# Designing a minibinder against the YajD nuclease

The target is the putative HNH nuclease YajD from Bifidobacterium.

Target sequence: MPGKPRARCSHPGCTLKAVRDGLCDRHQRQPWQHPSAHTRMRAEYSAEWRRVRCFVLERDHHACRRCGRTGCHIVDHIIPIGAGGAFLDPNNCQTLCEQCNDWKNADDRRRYPKIFH

Starting binder: MSEEEYERLYREARAFAREFDRLYRRAEREGREAQRELERYFRFVLSYFAPQPDGLDLFFEILEEL

Predicted starting complex, target first:
């Protein structure tokens, strides 16, 4: 049931509806962008990551997005966090099997060489 | 994941979690420079563990136990 209307995303120029913290899914803050005095990494981001991970696995039916193998439990960031990819945006997450995860990591090293040594 | 790979990941996650906890406590007491150091370290930790199977889950599990 709808409750109160959602506010609009507060990112400059964005017209999407806010879904959390006054921002749309695309503009959610990274953990390091919150005011540090009240950042609670031990509880807040652990719980949020678990929710995103579980959501992504269910969205993908525990099937690898690259090869279709079922029974997968790995959630990969499509744009790596080190390259600026969003940590908690489900649209930047995909389920992969272990073999495709290995392939993706090698591919990321090729695409983003500065962040890998 | 092999048992050896898991044991290595566990040791690393424990070390990173202890350092995160130290920097977090320092950031609570000190000014913006300590807060920025914590933020840089956290981004590095995420970048290090995210590519590893279940790496972020393990890091956060250990961090919650400290």
């Amino acid at each position: 049931m709808p409750g109160k209307p959602r506010a609009r995303c507060s990112h400059p120029g964005c017209t999407l509806k806010a879904v959390r913290d006054g921002l749309c899914d695309r503009h959610q803050r990274q953990p390091w962008q919150h005011p540090s005095a009240h950042t609670r990494m031990r509880a807040e981001y652990s719980a949020e990551w678990r929710r995103v991970r579980c959501f992504v696995l269910e969205r993908d039916h525990h099937a690898c997005r690259r090869c279709g193998r079922t029974g997968c439990h790995i959630v990969d960031h499509i744009i790596p966090i080190g390259a600026g990819g969003a940590f908690l945006d489900p649209n930047n997450c995909q389920t992969l099997c272990e073999q495709c995860n290995d392939w993706k990591n090698a591919d990321d090293r090729r695409r983003y060489p500065k962040i890998f040594h | 994941m092999s048992e050896e790979e898991y044991e290595r990941l566990y040791r690393e996650a424990r070390a990173f979690a202890r350092e995160f906890d130290r920097l977090y406590r320092r950031a609570e007491r000190e000014g913006r420079e300590a807060q920025r150091e914590l933020e840089r370290y956290f981004r590095f930790v995420l970048s290090y563990f995210a590519p590893q199977p279940d790496g972020l889950d393990l890091f956060f599990e250990i961090l919650e136990e400290l």

Every structure and every effect on binding described here is a computed prediction rather than a measurement.

## The binder's first and third helices

In the Arg25→Phe + Glu65→Tyr mutant, predicted recognition of the target is intact. Neither original residue holds a steady contact. The binder adopts a different pose in which its Phe25 rests against target His27, while its Tyr65 finds no lasting partner. The starting design remains the incumbent, the best so far.

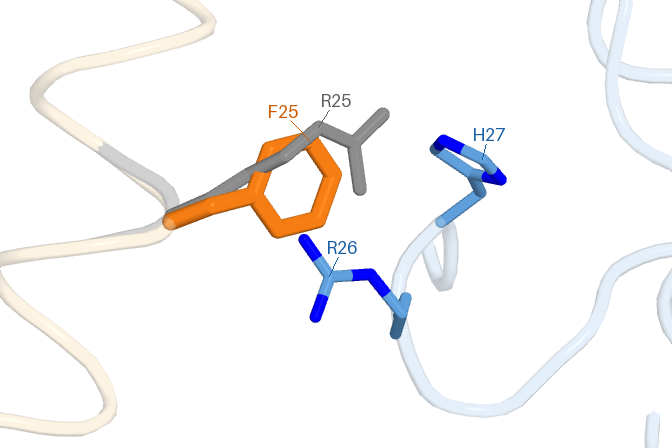
Arg25→Phe near target Arg26 and His27, with the old binder overlaid on the new pose; old side chains are gray, new ones orange and target residues blue. Each close-up shows one of several predicted models, with close polar atoms joined by dashes; only those that persist from model to model count as bonds in the text.

The predicted outcome of Glu61→Ile + Leu63→Lys is a loss of binding. In the incumbent's third helix, Glu61 only grazes target Arg50, but Leu63 lies against target Arg42. The mutant cannot be placed reliably on the target. A lysine beside an arginine may be repelled, though either mutation could be responsible.

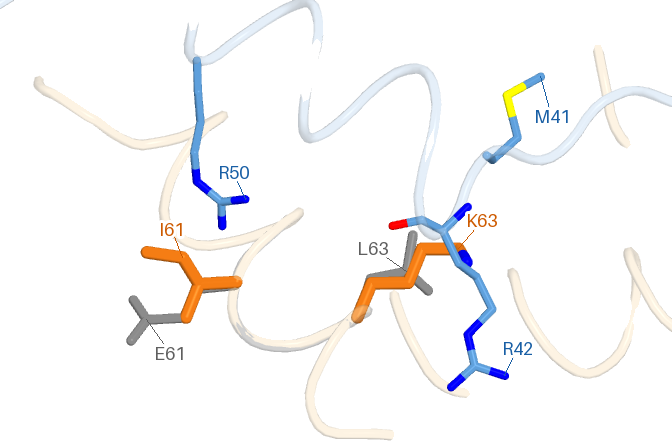
Glu61→Ile + Leu63→Lys overlaid on the earlier pose, with target Met41, Arg42 and Arg50.

## Around target Trp32 and Arg53

The Phe20→Met + Leu46→Lys mutant is predicted to bind far worse. Binder Phe20, in the first helix, covers target Met41, and binder Leu46, in the second, nestles among target Trp32, Ile81 and Phe87. No dependable pose survives. Burying a charge among nonpolar side chains is usually costly, which makes the lysine the likelier cause.

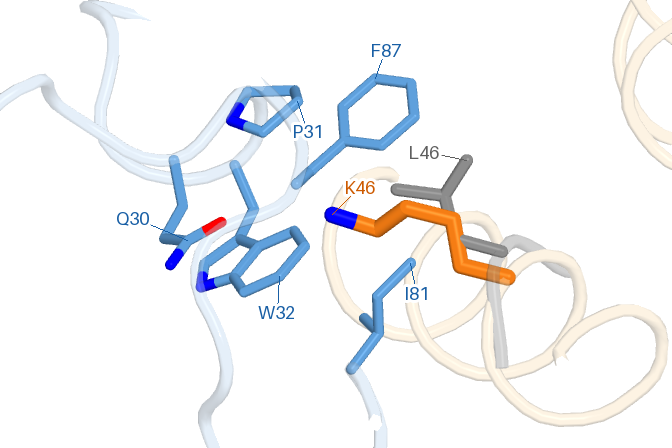
Leu46→Lys overlaid on the earlier pose, with target Trp32, Ile81 and Phe87.

With Asp54→Glu + Glu64→Ala in place, the modelled target is engaged far worse than by the incumbent. Binder Asp54 forms a salt bridge with target Arg53 and a hydrogen bond with target His73; binder Glu64 does likewise with target Arg50 and Ser46. The mutant's placement is uncertain. Glutamate keeps the charge at 54, whereas alanine can make neither bond at 64, so suspicion falls more on the alanine.

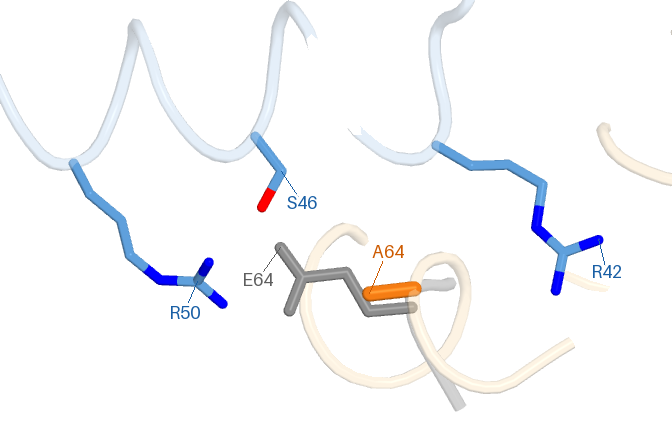
Glu64→Ala overlaid on the earlier pose, with target Arg42, Ser46 and Arg50.

It would seem that Glu39→Arg + Leu66→Lys leaves predicted affinity where it was. Binder position 39 lets go of target Trp32, and the terminal residue 66 brushes target His38 instead of Arg42. As the pose shifts, binder Asp54 loses its salt bridge and Phe44 reaches target Phe116, among other exchanges that may cancel out.

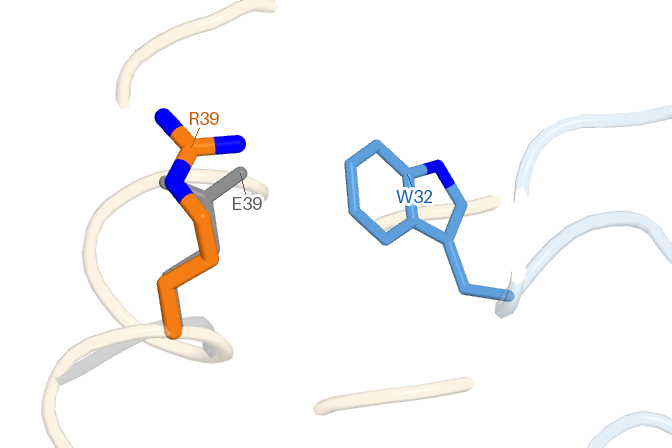
Glu39→Arg near target Trp32, with the old binder overlaid on the new pose.

The interaction made by the Arg43→Asn + Asp54→Phe mutant keeps the incumbent's predicted strength. Binder Asn43 drops the arginine's contact with target Trp32. Binder Phe54 gives up both polar bonds and leans on target His73, while binder Tyr24 gains target Met41. An acid at 54 thus appears dispensable.

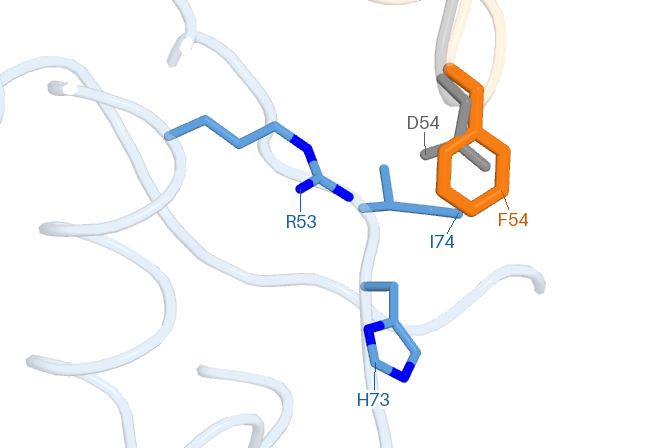
Asp54→Phe with target Arg53, His73 and Ile74.

## The target loop at Ile81 and Gly82

In the Ser47→Tyr + Pro53→Trp mutant, predicted recognition is far poorer. Binder Ser47 hydrogen-bonds to the backbone of target Gly82, and binder Pro53, at the start of the third helix, sits on target Ile74. With two large rings in their place, no trustworthy complex emerges. Crowding is plausible, but the pair cannot show where.

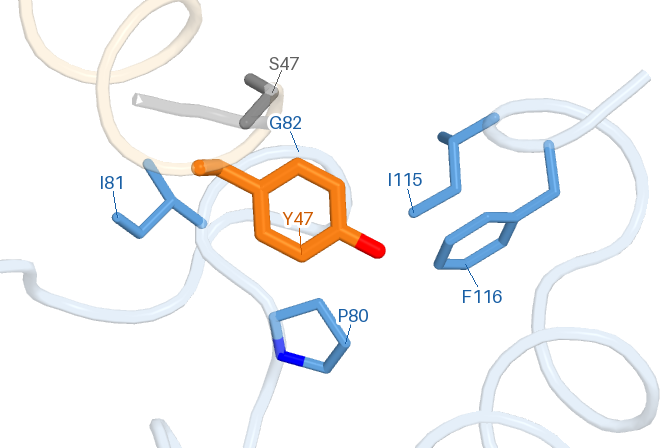
Ser47→Tyr with target Pro80, Ile81, Gly82, Ile115 and Phe116.

The predicted outcome of Ser47→Leu + Asp54→Arg is a large gain in binding. Binder Leu47 trades the serine's hydrogen bond for nonpolar contact with target Ile81. Binder Arg54 lies along target His73 and Arg53, despite sharing the latter's charge. In the first helix, binder Phe20 gains target Tyr45, and Tyr24 gains target Met41 and the Arg40 backbone. Better packing probably outweighs the lost polar bonds, though neither mutation can be credited alone. This mutant becomes the incumbent.

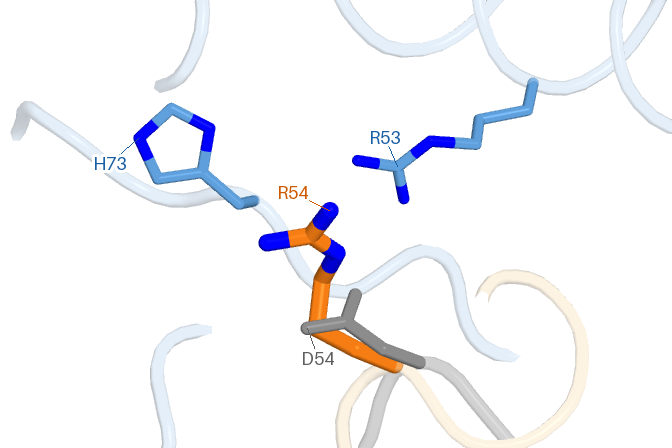
Asp54→Arg with target Arg53 and His73.

The Glu39→Ile + Arg43→Tyr mutant is expected to bind far worse. Both original binder residues touch target Trp32, and Glu39 now also hydrogen-bonds to target Tyr45. The mutant has no credible pose. Isoleucine cannot make that bond, but both positions tolerated other changes in the starting design, so the contacts explain little.

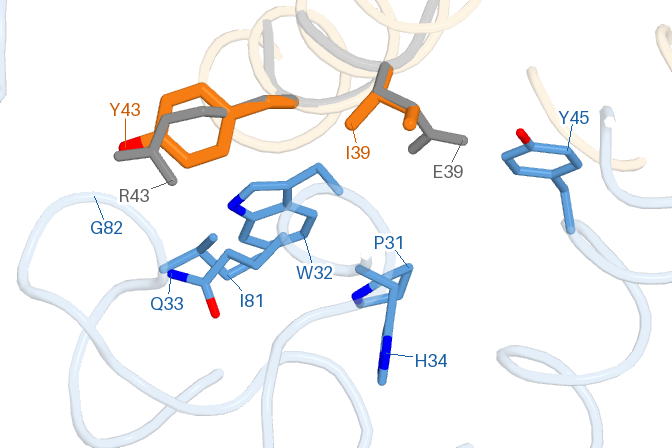
Glu39→Ile + Arg43→Tyr overlaid on the earlier pose, with target Trp32, Tyr45 and neighbors.

With Ala50→Asp + Gln52→Glu in place, the modelled target is engaged better than by the incumbent. Binder Ala50 merely skims target His77 and Ile81, whereas Asp50 fits against target Pro80 and Ile81 and hydrogen-bonds to the backbone of Ile81 and Gly82. Exposed backbone NH groups in a loop are natural partners for a carboxylate. Binder Glu52, previously a glutamine without a steady partner, just reaches target Asn101. The pose shifts, releasing binder Arg43 and Leu46 from target Trp32 and separating binder Arg54 from the like charge of target Arg53. Both mutations are carried forward.

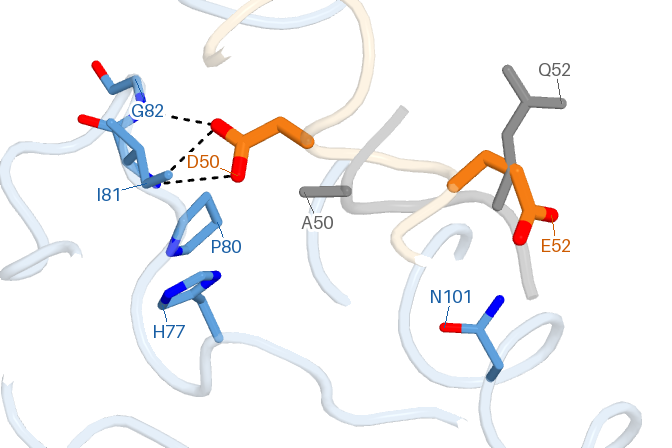
Ala50→Asp + Gln52→Glu with target His77, Pro80, Ile81, Gly82 and Asn101.

## The patch around target Trp49 and Phe87

It would seem that Asp50→Glu + Phe60→Tyr leaves predicted affinity much lower. Binder Asp50 holds the target loop, and binder Phe60 sits among target Tyr45, Ser46, Trp49 and Phe87. The mutant's pose is unresolved. Each change is tiny, but an extra methylene could misplace the carboxylate, and a hydroxyl could be buried without a partner.

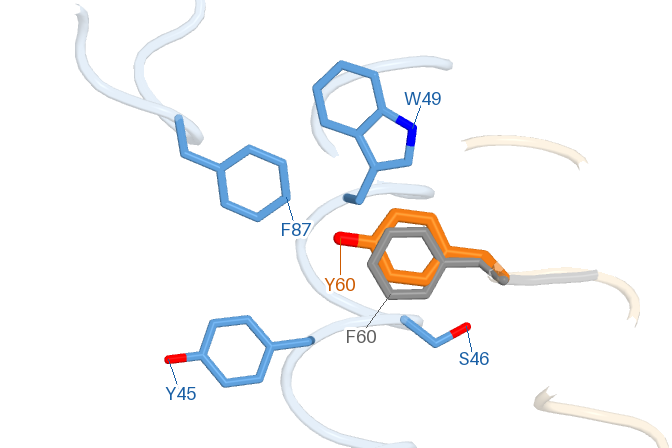
Phe60→Tyr overlaid on the earlier pose, with target Tyr45, Ser46, Trp49 and Phe87.

The interaction made by the Leu47→Val + Leu56→Val mutant loses much predicted strength against the incumbent. Binder Leu47 rests on target Ile81, while binder Leu56 now only brushes target Trp49 and Phe87. No reliable complex forms in the model. Valine is shorter than leucine and less suited to helices, so two together may loosen the binder's own packing.

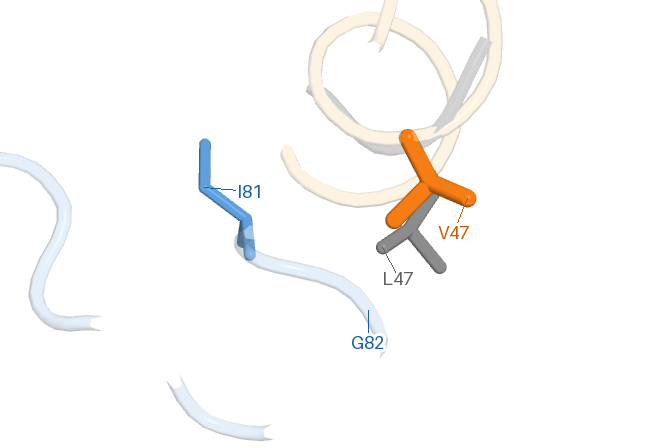
Leu47→Val overlaid on the earlier pose, with target Ile81 and Gly82.

In the Phe60→Leu + Glu64→Ser mutant, predicted recognition is far poorer. Leucine offers less surface than binder Phe60 to the target's aromatic patch, and serine cannot replace binder Glu64's salt bridge to target Arg50. The mutant lacks a convincing pose, and either loss could account for that.

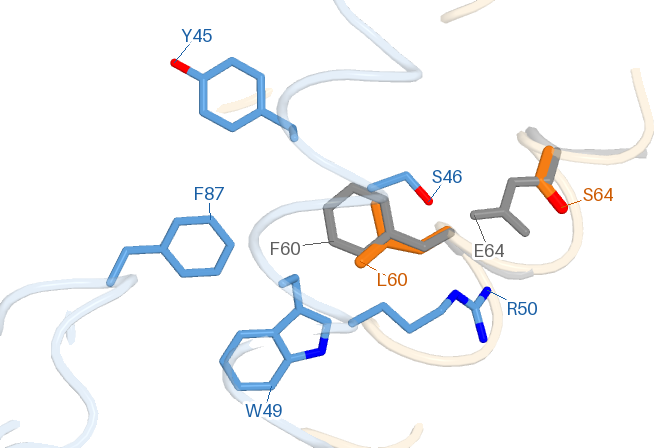
Phe60→Leu + Glu64→Ser overlaid on the earlier pose, with target Tyr45, Ser46, Trp49, Arg50 and Phe87.

The predicted outcome of Leu47→Gly + Leu56→Ile is no real change in binding. Binder Gly47 keeps only slight contact with target Ile81 and Gly82, but binder Ile56 presses more fully on target Trp49 and Phe87, perhaps compensating. Since even glycine is tolerated here, lost bulk at 47 alone is unlikely to explain the double valine result. The incumbent stands.

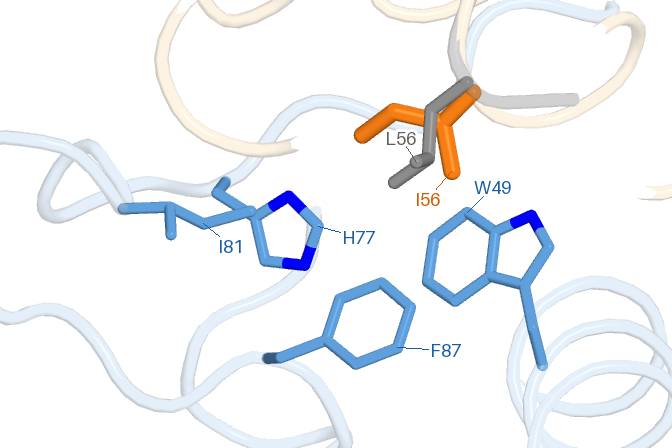
Leu56→Ile with target Trp49, His77, Ile81 and Phe87.

The Leu46→Val + Phe60→Tyr mutant is predicted to bind far worse. Valine shortens the binder side chain that reaches target Ile81 and Phe87, and tyrosine again brings a hydroxyl to the aromatic patch. The binder cannot be positioned with confidence. Two large losses now share Tyr60, which implicates it without isolating it.

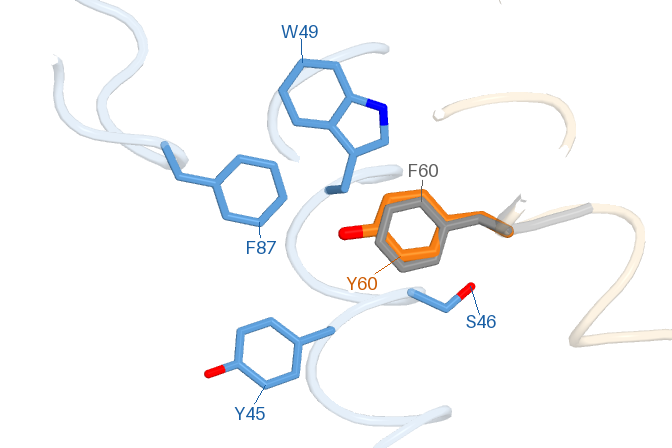
Phe60→Tyr overlaid on the earlier pose, beside target Tyr45, Ser46, Trp49 and Phe87.

## The flanks at target Phe116 and Arg42

With Leu47→Phe + Pro51→Tyr in place, the modelled target is engaged better than by the incumbent. Binder Phe47 covers target Gly82 as well as Ile81. Binder Tyr51 keeps the proline's backbone hydrogen bond to target Asn105 and adds contact with target Phe116. In the shifted pose, binder Asp50 also meets Phe116, and binder Glu52 hydrogen-bonds to target Asn101, albeit near the like charge of target Asp102. The added aromatic surface plausibly drives the gain, and both mutations are kept.

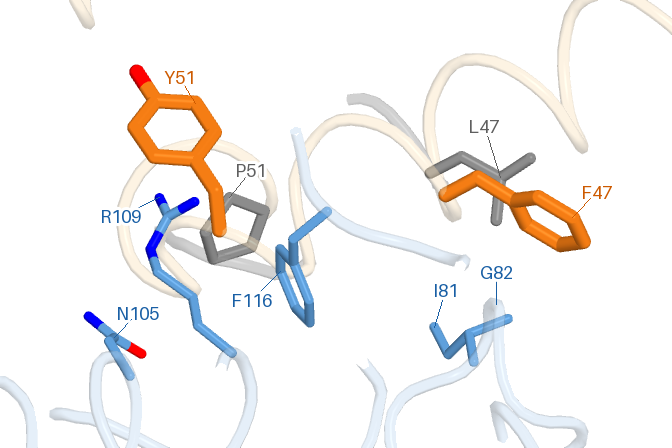
Leu47→Phe + Pro51→Tyr with target Ile81, Gly82, Asn105, Arg109 and Phe116.

It would seem that Tyr24→His + Leu63→Arg leaves predicted affinity much lower. In the incumbent, binder Tyr24 and Leu63 each hydrogen-bond with target Arg42 through backbone groups. Both bonds vanish: binder His24 simply lies against target Met41 and Arg42, and binder Arg63 hardly reaches target Arg42 and Ser46. The pose moves, breaking binder Asp21's salt bridge to Arg42 and both contacts with target Phe116. As with lysine earlier, a positive charge at 63 may be unwelcome.

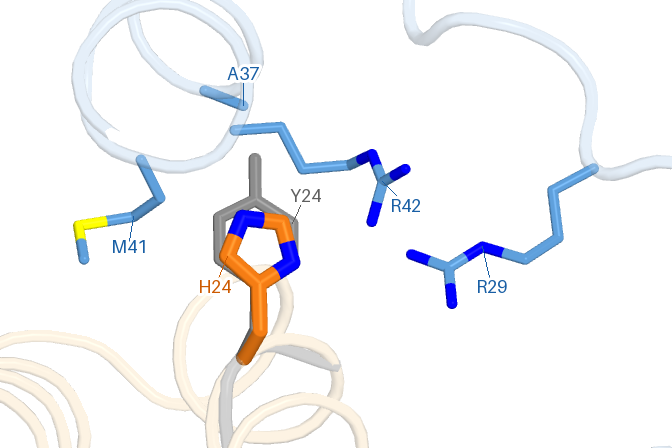
Tyr24→His near target Met41 and Arg42, with the old binder overlaid on the new pose.

## What this target wants

The best design carries Ser47→Phe + Ala50→Asp + Pro51→Tyr + Gln52→Glu + Asp54→Arg. It is predicted to bind far better than the start, with a confidently modelled interface.

Final binder: MSEEEYERLYREARAFAREFDRLYRRAEREGREAQRELERYFRFVLFYFDYEPRGLDLFFEILEEL

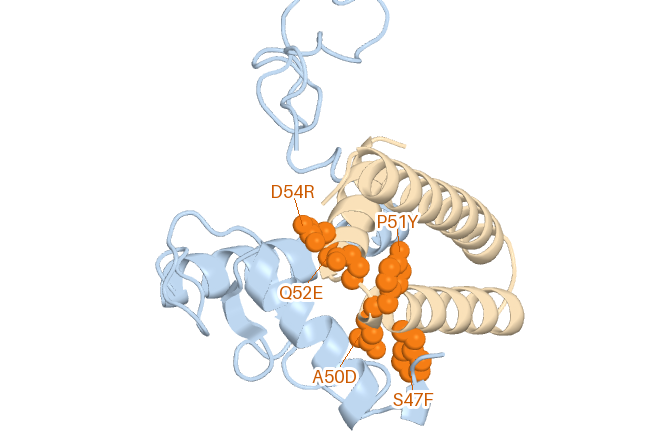
The final complex, with the target pale blue, the binder pale orange and side chains that differ from the start as orange spheres.

The predictions favor a nonpolar center: binder Phe60 in the patch formed by target Tyr45, Trp49 and Phe87, with binder Phe20, Phe42 and Leu46 alongside. At the target's Pro80–Gly82 loop, they favor a short acid at binder position 50 to bond with the backbone and a hydrophobic side chain at 47. An aromatic ring at 51 extends the interface to target Phe116.

Around this center, the favored charges are complementary. Binder Asp21, Asp57 and Glu64 pair with target Arg42, Arg53 and Arg50 respectively, and binder Arg54 ends up bridging target Glu98 and Asp102. Binder Tyr24 and Leu63 hold target Arg42, while binder Glu52 hydrogen-bonds to target Asn101 and Asn105.

The predictions argue against replacing binder Phe60, removing the acid at 64, shortening or charging Leu46, and placing a positive charge at 63. Each warning rests on paired mutations, so it is an inference from recurring patterns.